User: Here is a minibinder designed against a cupin type-2 domain-containing protein.

Target: MMKLFATTAMIACTSFAGAFAQSPEISQATEIFPAGSRASARGPKANFTGSVVVDMLYRNNAHTTNSGALVTFEPGARSAWHTHPAGQILIVTSGAGWVQEEGGEKRRIRPGDVIWTPPGTKHWHGATDKNGMSHIAVSNVKDGKAVDWMEKVTDEQYLD

Starting binder: SGGPLDVSALTEEDLRRMRKLAEEYEASQEDDEDAREAARTLIRLLDAAIQAAEQGKGVAAPMLDFLQIVQIFGNPDFIDKMFKLMRELLAAK

Backbone model:
Amino acid sequence: MMKLFATTAMIACTSFAGAFAQSPEISQATEIFPAGSRASARGPKANFTGSVVVDMLYRNNAHTTNSGALVTFEPGARSAWHTHPAGQILIVTSGAGWVQEEGGEKRRIRPGDVIWTPPGTKHWHGATDKNGMSHIAVSNVKDGKAVDWMEKVTDEQYLD
Amino acid sequence: SGGPLDVSALTEEDLRRMRKLAEEYEASQEDDEDAREAARTLIRLLDAAIQAAEQGKGVAAPMLDFLQIVQIFGNPDFIDKMFKLMRELLAAK
């Protein structure tokens, strides 16, 4: 009968530990998320007025706490009033838009503008009444949440 | 602040319960075709996660897409219900 003493390499192995410096794991390779690899979706009436198209660009992962989308507004289209529990950055890519905080002035936004909306700030954004607009939204995620939707922006609020 | 919602821990059974909630949402949106299409997209993502779970694969990728889409396209009541369900399912782990 053969003696089956498992040689747990406990002595030399200092597992892990070991006299060997553990080689660092090779860093994860660069990822490319191809354009058009995800279907576009239209904004529902609960959260948007007018025609809005959302293209998902990327999602948060183990290393980032934000996700990205490209949002395209036809003239007159806009989001509902909303907040972001961890804030949001908008980067305007085309056209002409408006942004407004609750209690503030409606402000025009143009391609190249970057809009930071702090946590808890109630606001809306969209295209102007004459021109379409598109922007990238970089939305910070806190406990899985990125947005809290509120009431729709009336035509009266939208036009001033 | 708590940690992020760990969707990688959702089981096939959990995902099927979420799928049922998304089906109920789709049915409730008879007057909003865009909301119905968003709900169908959420169902497809849940189905991809269910298939991954059945194959012994990770579910995190389709579920991170689900989290992004549900918050942009769900109405407030549906979003609240879905997040409540996910938190209850994950708390039971």

How does it sit?

Model: The structures are computed, and every verdict on binding derives from them, not from measurement. Binder helix 3 lies across the target's strands, with I69, I72 and F73 gathered around target M56, and binder D65 paired with target R38 and R59. Helix 2 and the loop before it meet the target loop carrying R42 and K45, while helix 4 rests on target G144, K145 and W149. This design is our first incumbent, the best so far, on which each mutant is built.

User: D65N alters the aspartate that forms salt bridges with target R38 and R59. How does this mutant fare against the incumbent?

Model: It is predicted to fare far worse, with no reliable placement on the target. Asparagine keeps the size but loses the charge, which the two arginines probably require.

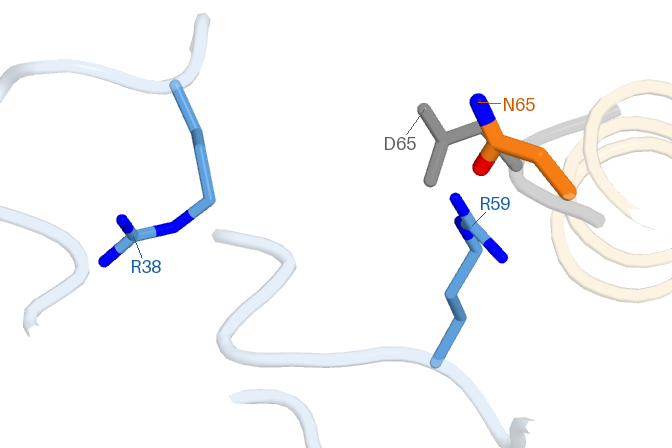
D65N beside target R38 and R59, with the old side chain gray, the new one orange and target residues blue. Dashes in these pictures mark polar contacts in a single prediction; a bond that most other predictions lack is treated as absent in the text.

User: In L5Y+D32M, binder L5 grazes target D143 and G144, while D32 rests on target K45 and hydrogen-bonds to its backbone. Gain, loss or wash?

Model: A large predicted loss. Y5 settles against target D143 and G144, but M32 finds no lasting partner. Losing the hold on K45 may outweigh the new packing, though the two effects aren't separated.

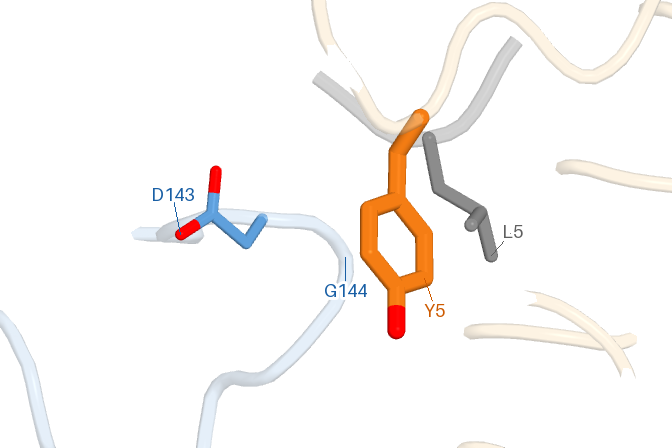
L5Y beside target D143 and G144.

User: Binder D34 pairs with target R42, and G74 makes a backbone hydrogen bond to target N47. Which way does affinity move with D34L+G74K?

Model: Sharply downward in the prediction, and no dependable complex emerges. Lysine may crowd the turn after helix 3, or leucine may suit position 34 poorly.

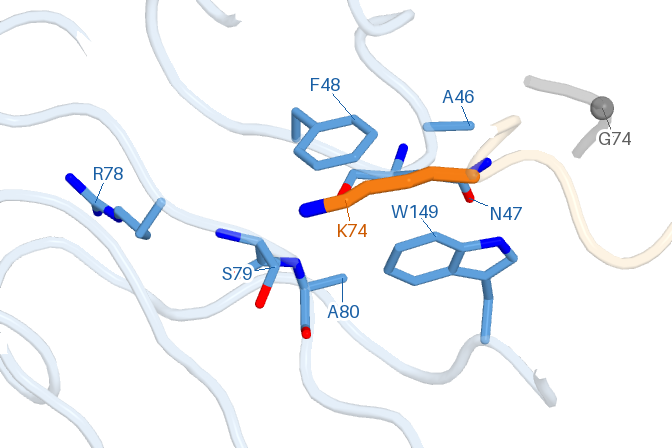
G74K laid onto the earlier pose, near target A46, N47, F48 and W149.

User: Binder D31's backbone bonds to target K45, and Q71 hydrogen-bonds to the backbone of target G144 and A146. Does D31N+Q71E leave binding better or worse?

Model: Much worse, as modelled, with the docking left uncertain. Glutamate cannot donate hydrogen bonds as glutamine does, which could matter against that backbone, but D31N may contribute.

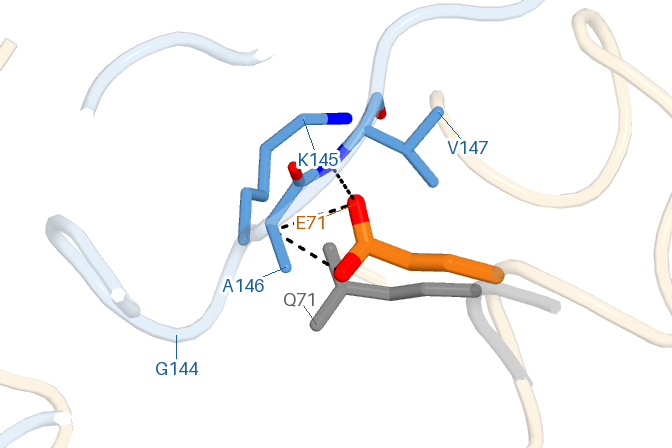
Q71E beside target G144, K145, A146 and V147.

User: Binder Q68 lies against target M56 and S67 and bonds to the backbone of target Y58 and G68. How does Q68N fare?

Model: About equally, by prediction, so Q68 stays. N68 still touches M56 and hydrogen-bonds to S67, while binder R87 gains a salt bridge with target D143. These plausibly offset the lost backbone bonds.

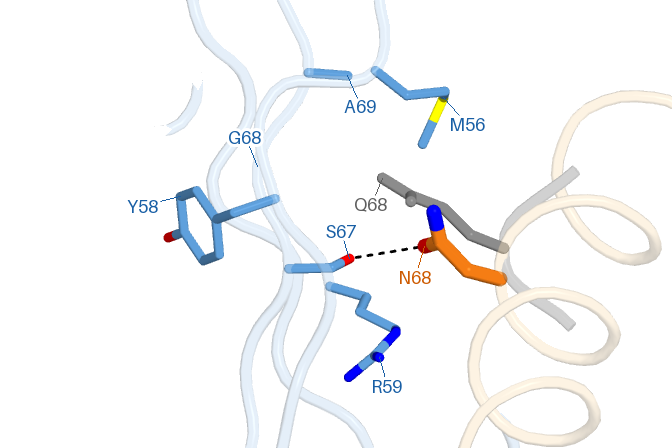
Q68N among target M56, Y58, S67 and G68.

User: Binder D80, in helix 4, only brushes target K145. Is D80S a gain, loss or wash?

Model: A predicted wash. Serine makes no persistent contact, and binder L5 now meets target G144. The aspartate apparently contributes little.

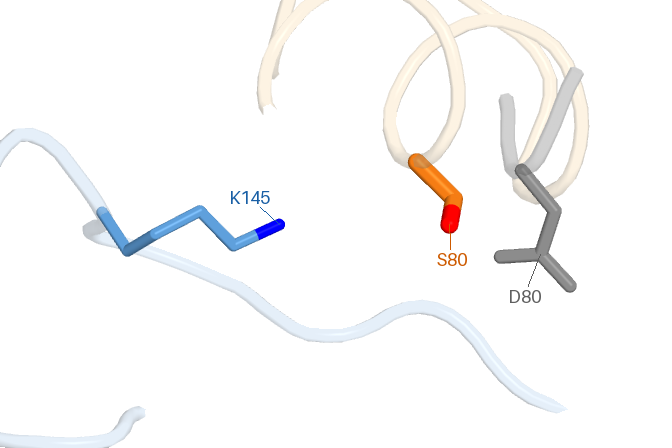
D80S near target K145.

User: G74N+F83Y changes the glycine bonded to target N47 and the ring lying on target G144 and K145. Where does affinity go?

Model: Computed affinity falls steeply, and the binder has no convincing position. The turn may need glycine's flexibility, or the added hydroxyl may fit badly against the target loop.

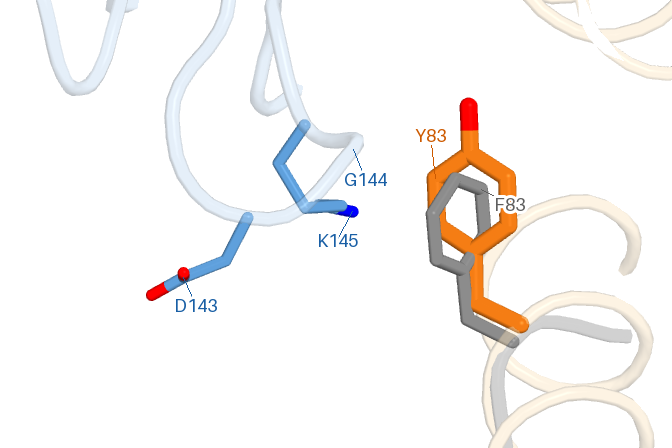
F83Y laid onto the earlier pose, beside target D143, G144 and K145.

User: D31V+F83E replaces that same ring, plus the residue whose backbone bonds to target K45. Better or worse?

Model: Far worse in the prediction, without a trustworthy arrangement. Glutamate would put a negative charge near target D143 and remove aromatic packing, although valine could also distort the binder's loop.

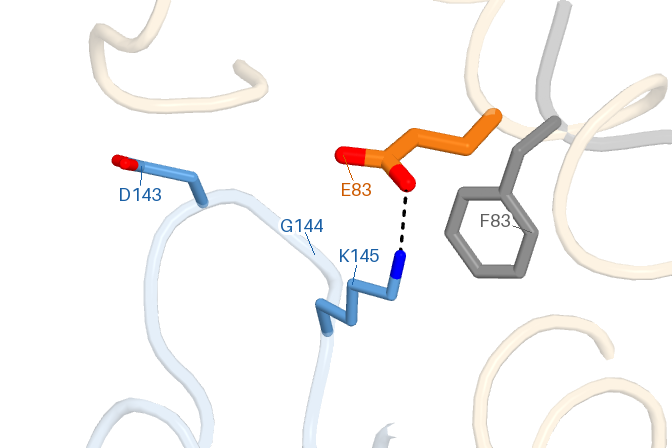
F83E beside target D143, G144 and K145.

User: How does D32G fare, removing the side chain that holds target K45?

Model: It is predicted to fare worse. G32 has no stable contact, and binder F73 loses its packing against target R42, G43 and V54. The aspartate may help seat this whole side of the interface.

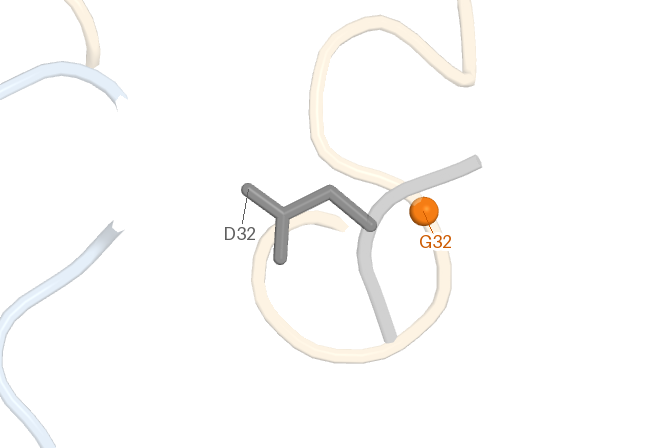
D32G with the old binder laid onto the new pose and no target residue close enough to draw.

User: And D32N, putting an amide at that contact with target K45: gain, loss or wash?

Model: A heavy predicted loss, with no well-defined complex. Since the shape is similar, the negative charge near K45 probably matters. The contacts don't explain why asparagine does worse than glycine.

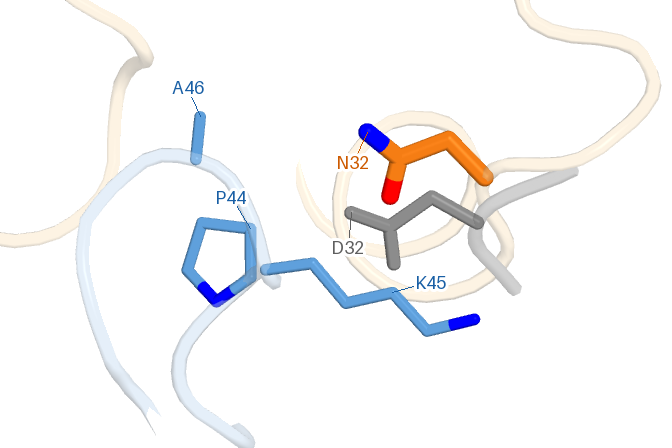
D32N laid onto the earlier pose, near target P44, K45 and A46.

User: In helix 2, D34 has its salt bridge to target R42, while T41 has no regular partner. Which way does affinity move with D34A+T41Q?

Model: Upward, by prediction, making this mutant the incumbent. A34 nestles against target R42 and P44, and binder Q41 remains unengaged. A methyl group may suit the proline ring and the arginine's aliphatic stem, but neither substitution can be credited alone.

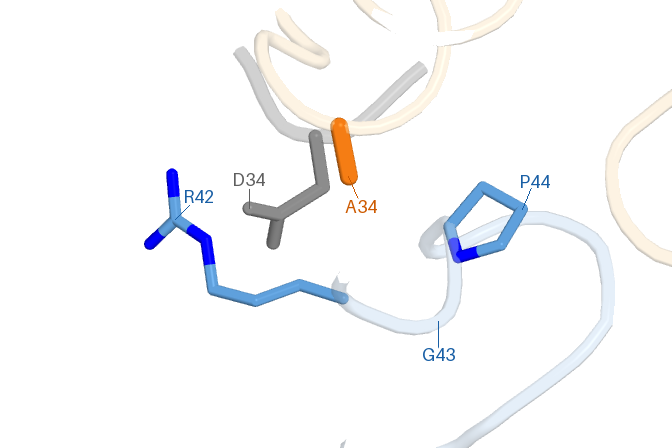
D34A beside target R42, G43 and P44.

User: Binder G2 skims target D143, and Q68 touches target M56 while bonding to the backbone of target Y58 and G68. Is G2R+Q68I better or worse than the new incumbent?

Model: Predicted binding is far worse, and its geometry is unresolved. Isoleucine cannot make the side-chain hydrogen bonds available to glutamine or asparagine, a plausible cause, though arginine may share the blame.

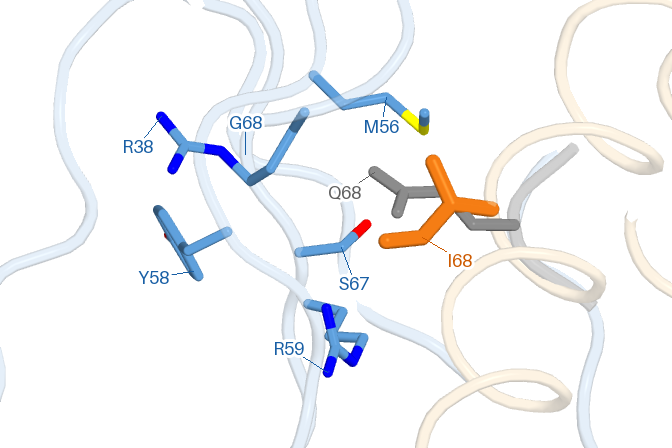
Q68I among target M56, Y58, S67 and G68.

User: Binder A34 sits on target R42 and P44, and A35 just reaches P44. How does A34G+A35Q fare?

Model: Far worse, as computed. Q35 packs against P44, but G34 disengages, and binder D31 and D32 lose their hydrogen bonds to target K45. Glycine may loosen the helix, or glutamine may displace the neighboring loop.

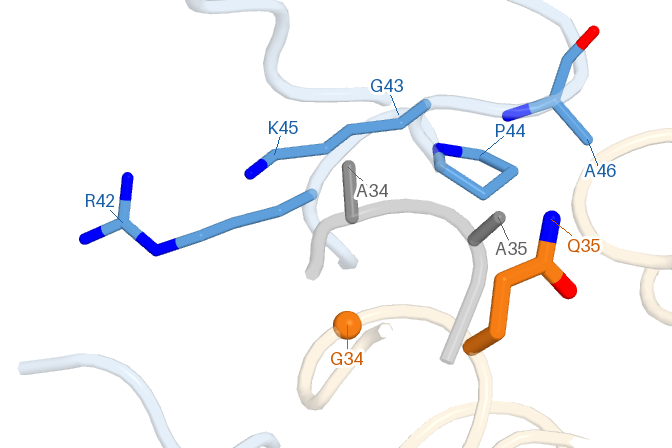
A34G+A35Q along target R42, G43, P44, K45 and A46.

User: Binder F73 covers target A41, R42, P44, V54 and M56. Quick check on F73P: gain, loss or wash?

Model: A large predicted loss, leaving no credible binding mode. Proline probably disrupts the end of helix 3 and covers too little of this mostly nonpolar patch.

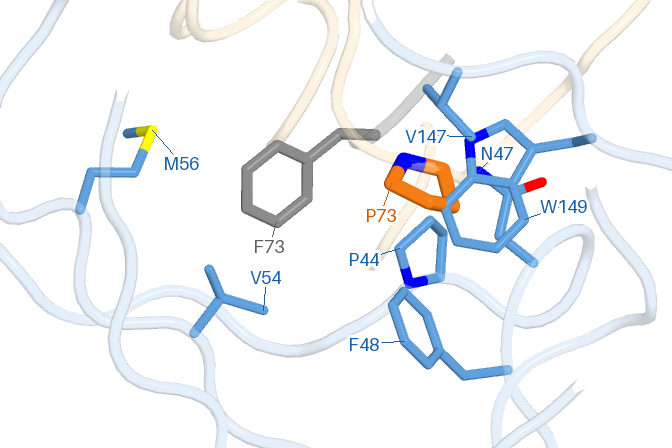
F73P laid onto the earlier pose, near target P44, N47, V54 and M56.

User: Where does affinity move with F73L, on that same patch?

Model: Upward in the prediction, so F73L joins the incumbent. L73 touches target A41, P44 and M56, while binder A35 gains packing on target P44 and binder Q68 on target S67. The smaller hydrophobic side chain may let its neighbors settle closer.

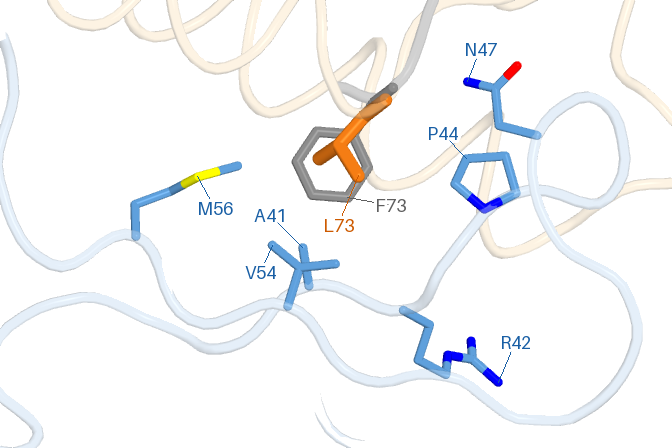
F73L among target A41, P44, V54 and M56.

User: Binder S1 has no consistent contact with the target. Does S1R leave binding better or worse?

Model: Neither; predicted binding is about equal, so S1 stays. Arginine finds no partner either, suggesting that this terminus matters little.

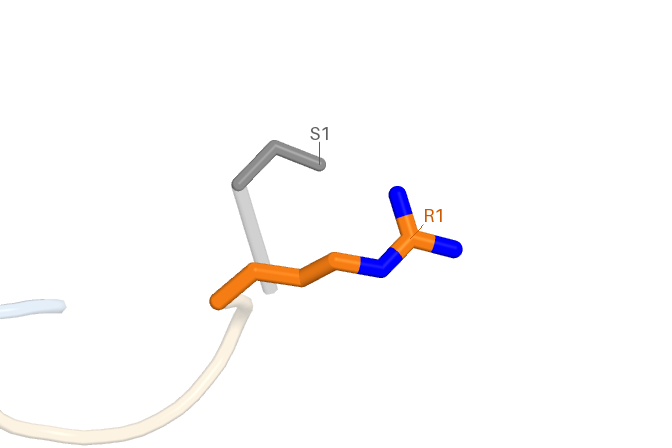
S1R, with no target residue close enough to draw.

User: How does A34N fare, replacing the methyl group against target R42 and P44?

Model: About equally, as modelled, and alanine is kept. N34 touches R42 and hydrogen-bonds to the backbone of target G43, while binder E37 loses a salt bridge with R42. The changes may cancel out.

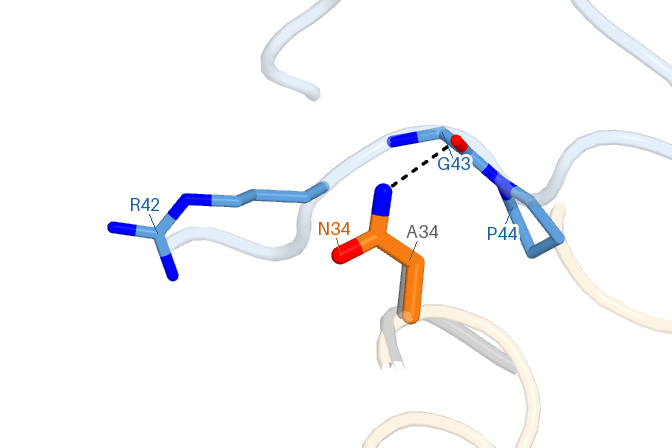
A34N beside target R42, G43 and P44.

User: Binder A35 now rests on target P44, and A60 makes no sustained contact. Is A35R+A60L a gain, loss or wash?

Model: A large predicted loss. The binder shifts, R35 only grazes target A46, L60 remains unengaged, and binder D31 loses its bond to target K45. Arginine may be too bulky beside P44, though leucine could disturb the binder's own packing.

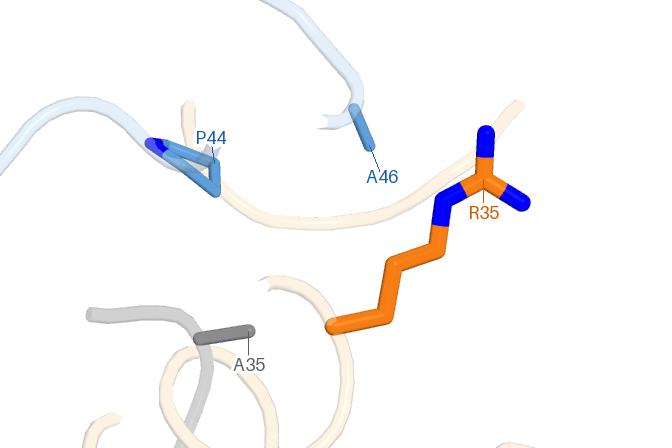
A35R near target P44 and A46.

User: Which design comes out best overall?

Model: The one carrying D34A+T41Q+F73L. It is predicted to bind far better than the start, with a confidently modelled interface.

Final binder: SGGPLDVSALTEEDLRRMRKLAEEYEASQEDDEAAREAARQLIRLLDAAIQAAEQGKGVAAPMLDFLQIVQILGNPDFIDKMFKLMRELLAAK

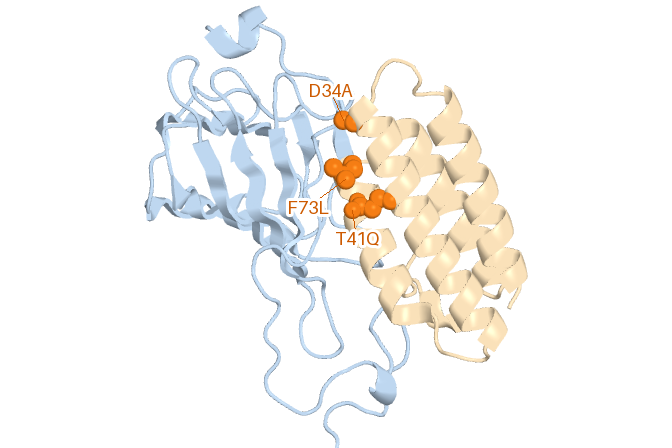
The final complex, with the target pale blue, the binder pale orange and side chains that differ from the start as orange spheres.

User: What does this target want from a binder?

Model: The predictions favor negative charge at binder position 65, facing target R38 and R59, and at 32, beside target K45. They favor a hydrophobic center around target M56, built from binder I69, I72 and position 73, where leucine beats phenylalanine. Binder position 68 accepts either glutamine or asparagine as a hydrogen-bonding amide, and 34 accepts alanine or asparagine against target R42.

Paired substitutions suggest, less firmly, keeping binder A35 small against target P44, Q71 as an amide for the backbone of target G144 and A146, G74 flexible beside target N47, and F83 on target G144 and K145. The substitutions at binder positions 1 and 80 make little difference. The predictions argue most clearly against neutralizing binder D32 or D65, or putting proline at 73.